Fitting a helical minibinder to ribosomal protein bS6

The site on small ribosomal subunit protein bS6 from Chloroflexota posed a problem of mixed chemistry. Its strands and an adjoining loop present aliphatic and aromatic side chains among charged and polar groups, so a binder has to cover greasy surface without leaving polar atoms buried and unpaired.

Target sequence: MDLAERKRNYELVVALSPVATETEASEIVDNISEFITSSGGEVNAREEWGVKRLSYLVRNYQEGSYYKADVTMESSSVKELERTLNANQEVLVHLISKV

Starting binder sequence: DEEEDEEVSEDEFEELEDLMEQLREAMADDDEEFNDDAMEKLYEIAQESINVAQDILDNRDNVDEDEAKEIIIAMIIANFALNELRAARQ

Folding the sequences together gives this model.
């Protein structure tokens, strides 16, 4: 039986709306970080990838502002994180990968 | 004479670029309705793109940082396309 404290390392990459200000983008990233820490996880590193082209239009944008976070969290919390990201209109696309 | 890792990675980059171009073209076609055969083909292209991208990232030591970012972005976009296709089926 797995312990409730079993945590794994994940890589989270999100693309945010390119029209979000730096303040708005920072608030979104901070909210994601707070969700992770409130779930008992940890944000080990954050990296801004900058504006990158999308292969096709996503919500009428050809570009997104990409952020990466290295996180440690329970596998059970990953589903809730994905649900939170899907509900945020400023998050164009995301990917959570096990490291 | 074991330089397969570098050559294999380069071939997989080319394969991924071709798959992503196919995906881009298919998703941009306004004149074509998605029937069952077209959706299955698009699903296969998107899934294969993810598989190839994952294979490249499994050998990340042979990929510089900027290349790795491009591969992860391709995976993100292919996964988004899969979600759109699933939603369209409903």
């Amino acid at each position: 039986m797995d312990l409730a404290e079993r945590k794994r390392n994940y890589e989270l990459v999100v693309a945010l709306s390119p029209v979000a200000t730096e303040t708005e983008a920072s608030e979104i990233v901070d909210n994601i970080s707070e969700f992770i820490t409130s779930s008992g996880g940890e944000v080990n590193a954050r990296e801004e990838w900058g504006v990158k082209r999308l292969s096709y239009l996503v919500r009428n944008y050809q570009e997104g502002s990409y952020y990466k976070a290295d996180v440690t969290m329970e596998s059970s919390s990953v589903k809730e994180l994905e649900r939170t990201l899907n509900a945020n209109q400023e998050v164009l696309v995301h990917l959570i990968s096990k490291v | 004479d074991e330089e397969e890792d570098e050559e294999v990675s380069e071939d997989e980059f080319e394969e991924l670029e071709d798959l992503m171009e196919q995906l881009r073209e298919a998703m941009a076609d306004d004149d074509e309705e998605f029937n069952d055969d077209a959706m299955e083909k698009l699903y296969e292209i998107a899934q294969e793109s993810i598989n190839v991208a994952q294979d490249i990232l499994d050998n990340r030591d042979n990929v510089d940082e900027d290349e790795a970012k491009e591969i992860i972005i391709a995976m993100i976009i292919a996964n988004f396309a899969l979600n759109e296709l699933r939603a369209a089926r409903q």

All the structures and outcomes here were computed, and none was confirmed by experiment.

The starting binder engaged mainly through its third helix. Its Ile72, Ile73, Met75, Ile76 and Phe80 covered strand residues of the target, including Val13, Trp49, Tyr66, Val93 and Leu95, while its Ile77 lay against the target loop from Leu54 to Tyr56. The binder's Arg60 and Lys69 formed salt bridges with the target's Glu11 and Glu47, respectively. Every mutation below was made in the binder and judged against the best design so far.

The first trial put lysine in place of Glu65 and glutamate in place of Met75, and the design ranked worse. Glu65 had been near the like-charged Glu47 of the target, and Met75 had packed on the target's Leu95. The mutant could not be placed on the target with confidence, so it offered no contacts to interpret. A carboxylate is a poor partner for leucine, but the two mutations could not be judged separately. Both were dropped.

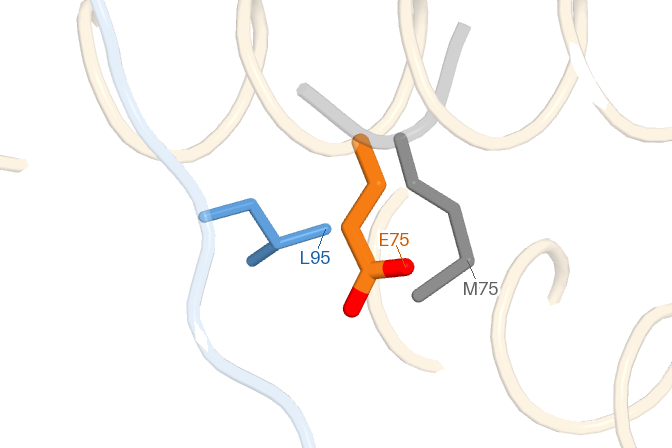
Glutamate in place of Met75 near the target's Leu95, with the old side chain in gray, the new one in orange and target residues in blue. Only one of the repeated predictions is pictured each time, with dashes for its possible hydrogen bonds; a bond that most other predictions lack is treated as absent in the text.

Glutamate in place of Ile77, with lysine in place of Ala87, was predicted to improve binding. Glu77 kept the isoleucine's packing on the target loop and added hydrogen bonds to the target's Ser55, at both side chain and backbone, plus a backbone hydrogen bond with Tyr56. The binder's Leu23 also reached that tyrosine. Position 87 made no lasting contact in either form, so the likelier explanation was that glutamate satisfied polar groups on the loop that isoleucine could only cover. Both mutations were kept.

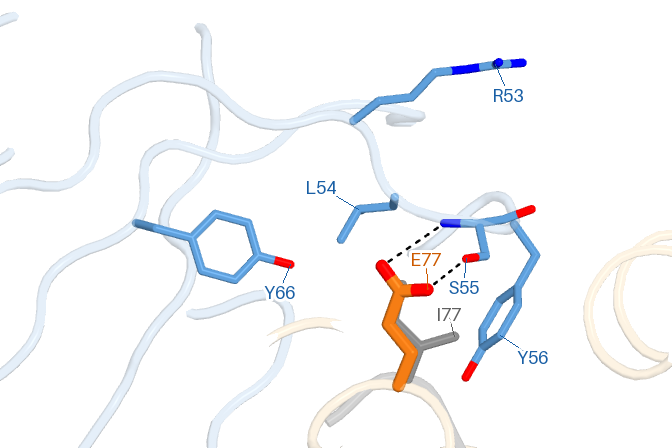
Glutamate in place of Ile77, with the target's Leu54, Ser55, Tyr56 and Tyr66.

With alanine in place of Ile76 and arginine in place of Asn83, predicted affinity rose. Ile76 had touched the target's Val13, Val93, His94 and Leu95, whereas alanine touched only Val93. Arg83, unlike the asparagine, reached the target, packing on His94 and hydrogen bonding to Asn86, and the binder's Ile72 gained contact with the target's Val13. The arginine's reach or a closer seating of the helix over alanine could have been responsible. The pair was carried forward.

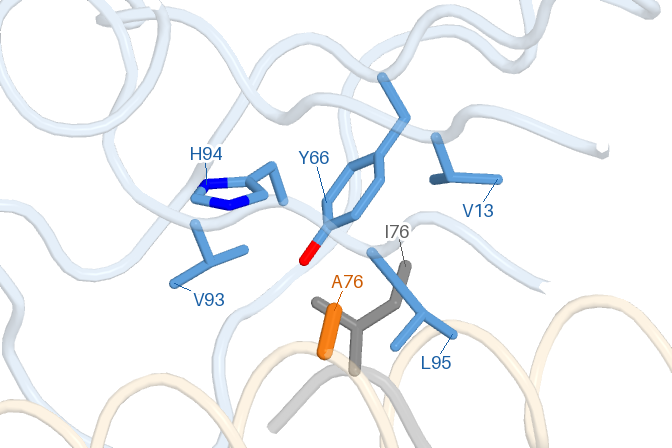
Alanine in place of Ile76, with the target's Val13, Val93, His94 and Leu95.

Glutamate in place of Lys69 and phenylalanine in place of Met75 left the ranking about the same. Position 69 stayed on the target's Trp49 and traded a salt bridge with Glu47 for one with Lys52, though its new negative charge remained close to Glu47. Phe75 packed on the target's Leu95 as methionine had. Gains and losses may have cancelled, and the pair was not adopted.

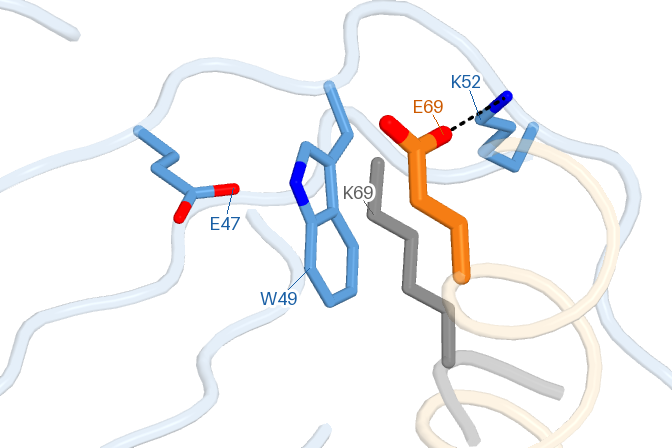
Glutamate in place of Lys69, with the target's Glu47, Trp49 and Lys52.

Predicted binding was also essentially unchanged by methionine in place of Ile73 and isoleucine in place of Phe80. Met73 kept the same target partners, Trp49, Lys52 and Tyr66. Ile80 held the target's Val93 but lost the ring's contacts with Tyr56 and Val58. New hydrogen bonds from the binder's Asn79 and Ala81 may have made up the difference. Neither mutation was retained.

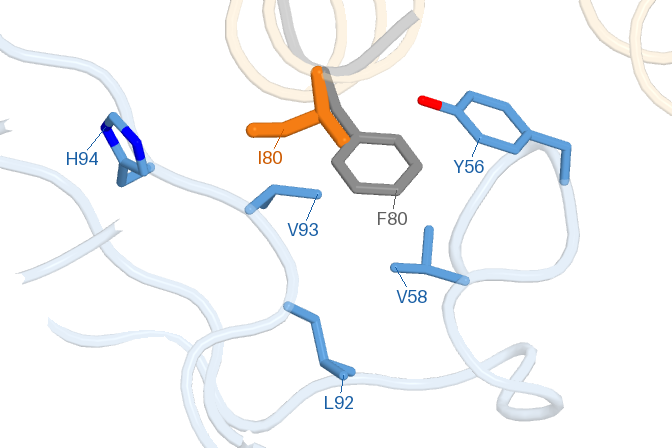
Isoleucine in place of Phe80, with the target's Tyr56, Val58 and Val93.

Glutamine in place of Ala76, tried alone, was predicted to impair binding. Where alanine had touched only the target's Val93, glutamine also packed on Val13, His94 and Leu95 and hydrogen bonded to Tyr66 and the Val13 backbone. More contacts did not mean a better fit. The larger, polar side chain may have crowded a mostly hydrophobic spot, or cost more to strip of water than its bonds repaid. Alanine stayed.

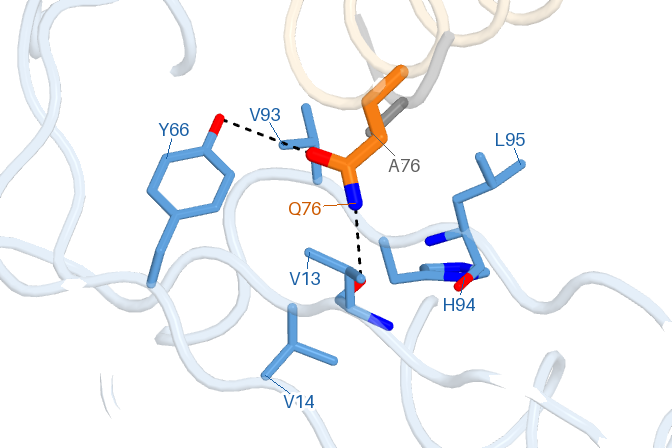
Glutamine in place of Ala76, with the target's Val13, Tyr66, Val93, His94 and Leu95.

A design with glycine in place of Arg24 and phenylalanine in place of Met75 ranked better and became the best design so far. Arg24, in the first helix, had packed on the target's Ser55, while glycine only grazed the loop. Phe75 again lay on the target's Leu95. The binder's Ala76 shifted from the target's Val93 to Val13 and Leu95, its Glu77 gained a hydrogen bond to the target's Tyr66, and its Lys69 lost the salt bridge. Removing bulk beside the loop may have helped, but much the same shift had appeared in the earlier Phe75 trial without benefit, so the cause remained uncertain.

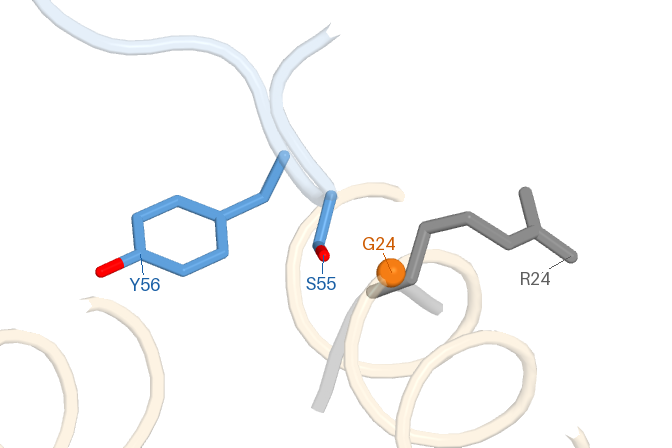
Glycine in place of Arg24, with the target's Ser55 and Tyr56.

Predicted affinity fell sharply with glycine in place of Asp18 and histidine in place of Ile72. Position 18 had no persistent target contact either way. Ile72 had packed on the target's Trp49, and histidine kept that contact while adding Val13 and a hydrogen bond to Glu11. A polar ring may suit this hydrophobic patch poorly, and glycine may have loosened the first helix. Both were discarded.

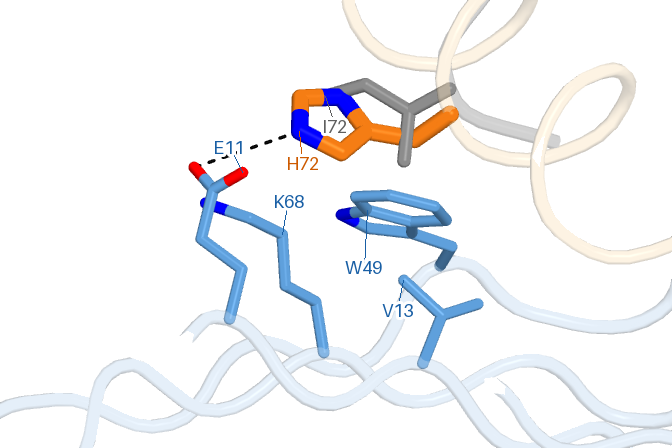
Histidine in place of Ile72, with the target's Glu11, Val13 and Trp49.

The next trial, isoleucine in place of Ala76 with glutamine in place of Arg83, gave a design predicted to bind more weakly. Isoleucine added the target's Val93 to alanine's partners, but Gln83 lost the hydrogen bond that arginine had been making to the target's His94 backbone. The binder's Glu77 also lost its hold on the target's Tyr66. This was consistent with a need for little bulk at 76 and long reach at 83, without showing which mattered more. The pair was set aside.

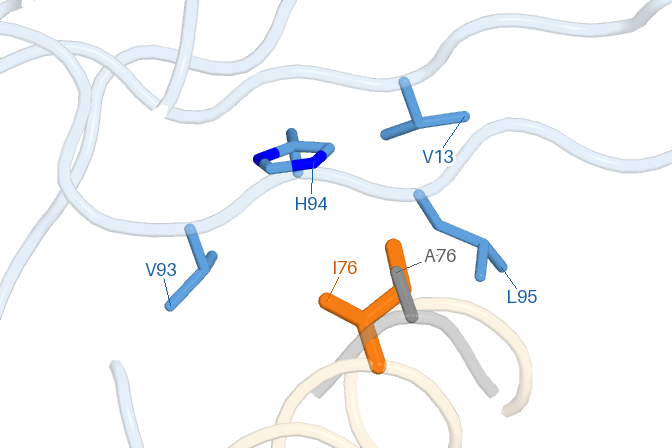
Isoleucine in place of Ala76, with the target's Val13, Val93 and Leu95.

Asparagine in place of Glu77 and isoleucine in place of Ala81 ranked far worse. The shorter, neutral Asn77 still hydrogen bonded to the target's Tyr66 but lost the bonds with Ser55 and Tyr56. Ile81 packed on that same Tyr56 without the backbone hydrogen bond seen with alanine, and the binder's Leu23 lost contact with it. Together the mutations appeared to undo the polar grip on the loop, and neither was kept.

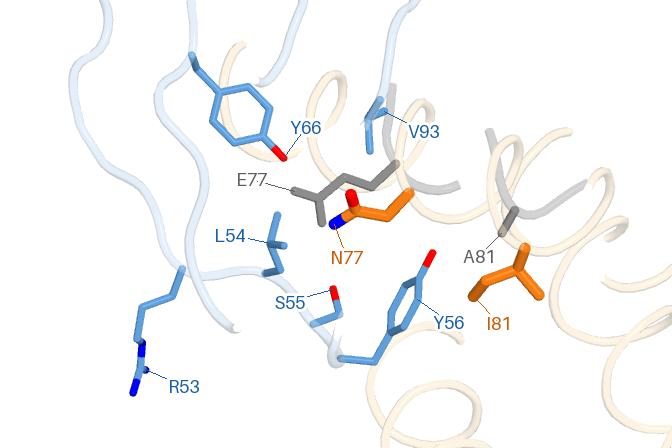
Asparagine in place of Glu77 and isoleucine in place of Ala81, with the target's Leu54, Ser55, Tyr56 and Tyr66.

On its own, valine in place of Ala81 lowered predicted affinity and was not adopted. Like isoleucine, it packed on the target's Tyr56 but lost the backbone hydrogen bond, and the binder's Glu77 lost its bond to the target's Tyr66. A branched side chain here probably held the tyrosine too far from the helix backbone.

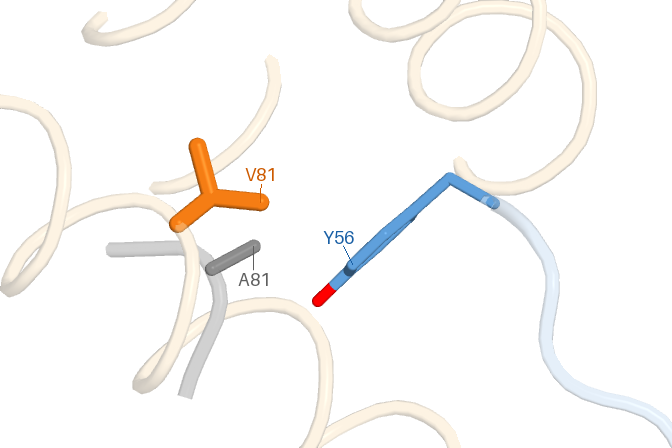
Valine in place of Ala81, with the target's Tyr56.

Histidine in place of Ile73, combined with valine in place of Phe80, was predicted to impair binding severely. His73 gained a hydrogen bond to the target's Tyr66 but no longer packed on Trp49. Val80 retained only Val93 of the ring's target partners, losing Leu92 and His94. Since the methionine and isoleucine pair had been tolerated at these positions, lost hydrophobic cover was a plausible cause. The best design so far stood.

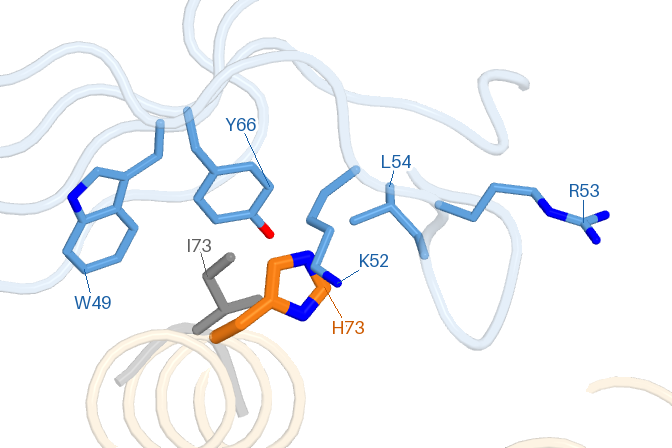
Histidine in place of Ile73, with the target's Trp49, Lys52 and Tyr66.

The design ranked worse with leucine in place of Glu77 and aspartate in place of Asn79. Leucine packed along the target loop and kept the backbone bond with Tyr56, but could not hydrogen bond to Ser55 or Tyr66. Asp79 lost the asparagine's packing on the target's Leu95 and only brushed His94. The result again suggested that packing alone was not enough at 77, though the aspartate may have contributed. Both were dropped.

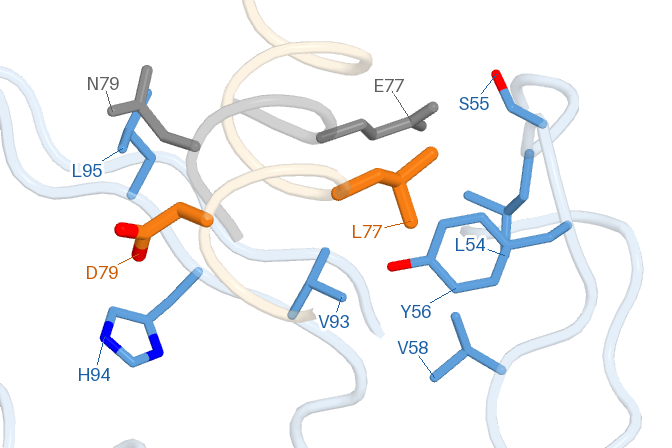
Leucine in place of Glu77 and aspartate in place of Asn79, with the target's Ser55, Tyr56, His94 and Leu95.

Arginine in place of Phe80 gave a design predicted to bind more tightly, and it was carried forward. Phenylalanine had packed on the target's Leu92, Val93 and His94. Arginine lay across Tyr56, Val58 and Val93 and hydrogen bonded to the Leu92 backbone. Its long hydrocarbon stem apparently preserved hydrophobic cover while its tip supplied a bond that the side chains of phenylalanine, isoleucine and valine could not.

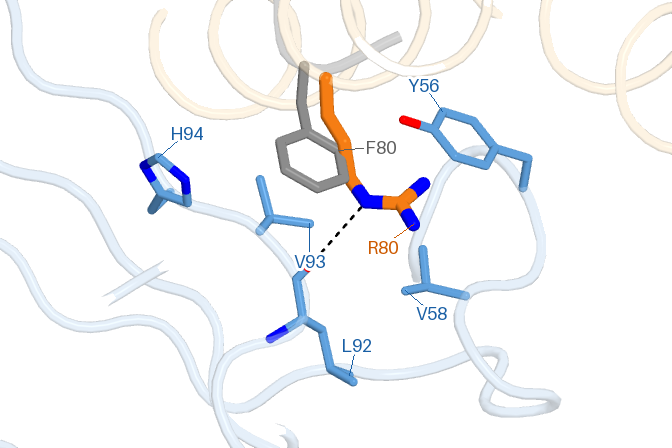
Arginine in place of Phe80, with the target's Tyr56, Val58, Leu92 and Val93.

Putting glutamate in place of both Ala68 and Lys69 raised predicted affinity, and both mutations were kept. Position 68 had no stable contact before or after. Lys69 had by now only been packing on the target's Trp49, whereas Glu69 also hydrogen bonded to it and formed a salt bridge with Lys52. The binder's Glu65 was no longer close to the target's Glu47. The earlier Glu69 trial may have come out even because it sacrificed an existing salt bridge and left like charges together, neither of which happened here.

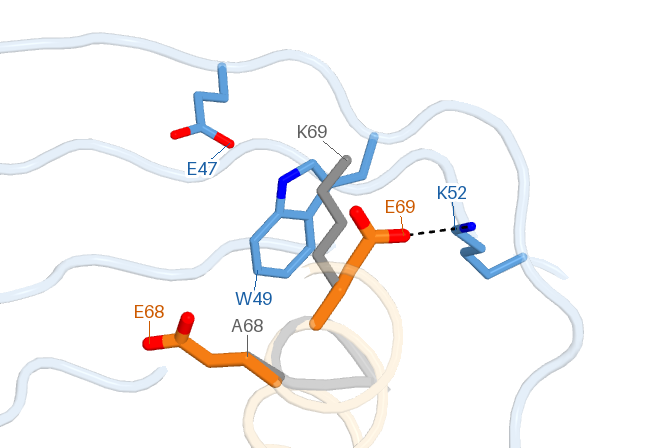
Glutamate in place of Ala68 and Lys69, with the target's Glu47, Trp49 and Lys52.

Glutamine in place of Glu48, with phenylalanine in place of Arg80, ranked worse and was not kept. Position 48, in the second helix, made no consistent target contact in either form. Phe80 touched only the target's Val93, giving up Val58 and the Leu92 backbone bond, and the binder's Arg83 lost its bond to the target's His94. This agreed with the predicted gain from arginine alone.

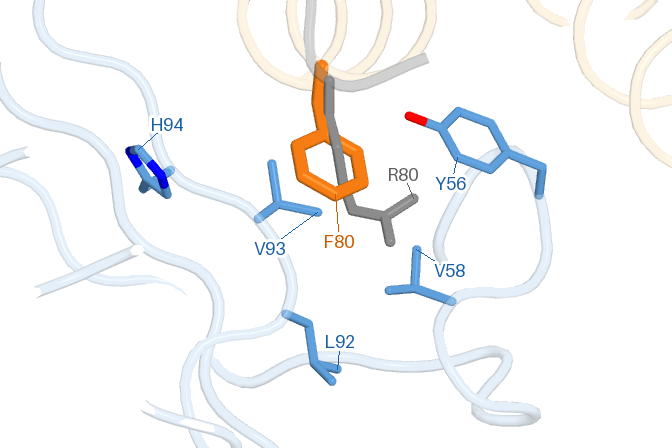
Phenylalanine in place of Arg80, with the target's Val58, Leu92, Val93 and His94.

The best design overall was therefore the one that gained Glu68 and Glu69, on top of Gly24, Phe75, Ala76, Glu77, Arg80, Arg83 and Lys87. It ranked far better than the start, and its interface was predicted with confidence.

Final binder sequence: DEEEDEEVSEDEFEELEDLMEQLGEAMADDDEEFNDDAMEKLYEIAQESINVAQDILDNRDNVDEDEEEEIIIAFAEANRALRELRKARQ

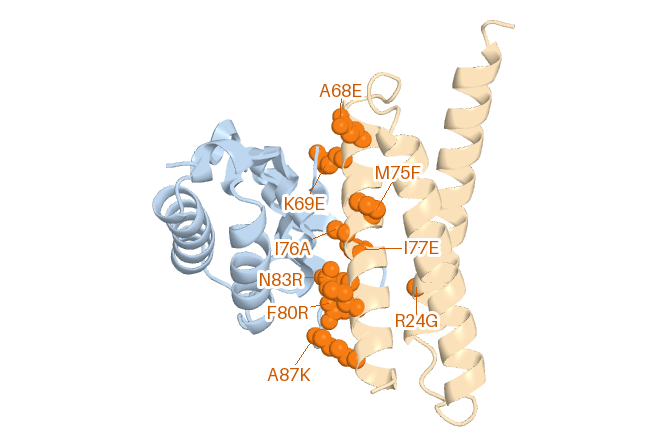
The whole final complex, with the target in pale blue, the binder in pale orange and side chains that differ from the start as orange spheres.

For this target, the predictions favor a helix with a hydrophobic middle and long polar side chains around it. The binder's Ile72 and Ile73 cover the target's Trp49 and its neighbors, Phe75 and Asn79 lie on the target's Leu95, and Leu23 and Met27 pack on the target's Tyr56. On the binder's polar side, they favor glutamate at 77 for the target's Ser55 and Tyr66, arginines at 80 and 83 for the target's Leu92 and His94 backbone, and glutamate at 69 for the target's Trp49 and Lys52, with Arg60 still paired to the target's Glu11. Binder positions 76 and 81 fared best as alanine, and single mutations argue against glutamine at 76 and valine at 81. With less certainty, because they came in pairs, the predictions also discourage histidine at 72 or 73, acids at 75 or 79, valine at 80, and a shorter or purely hydrophobic side chain at 77.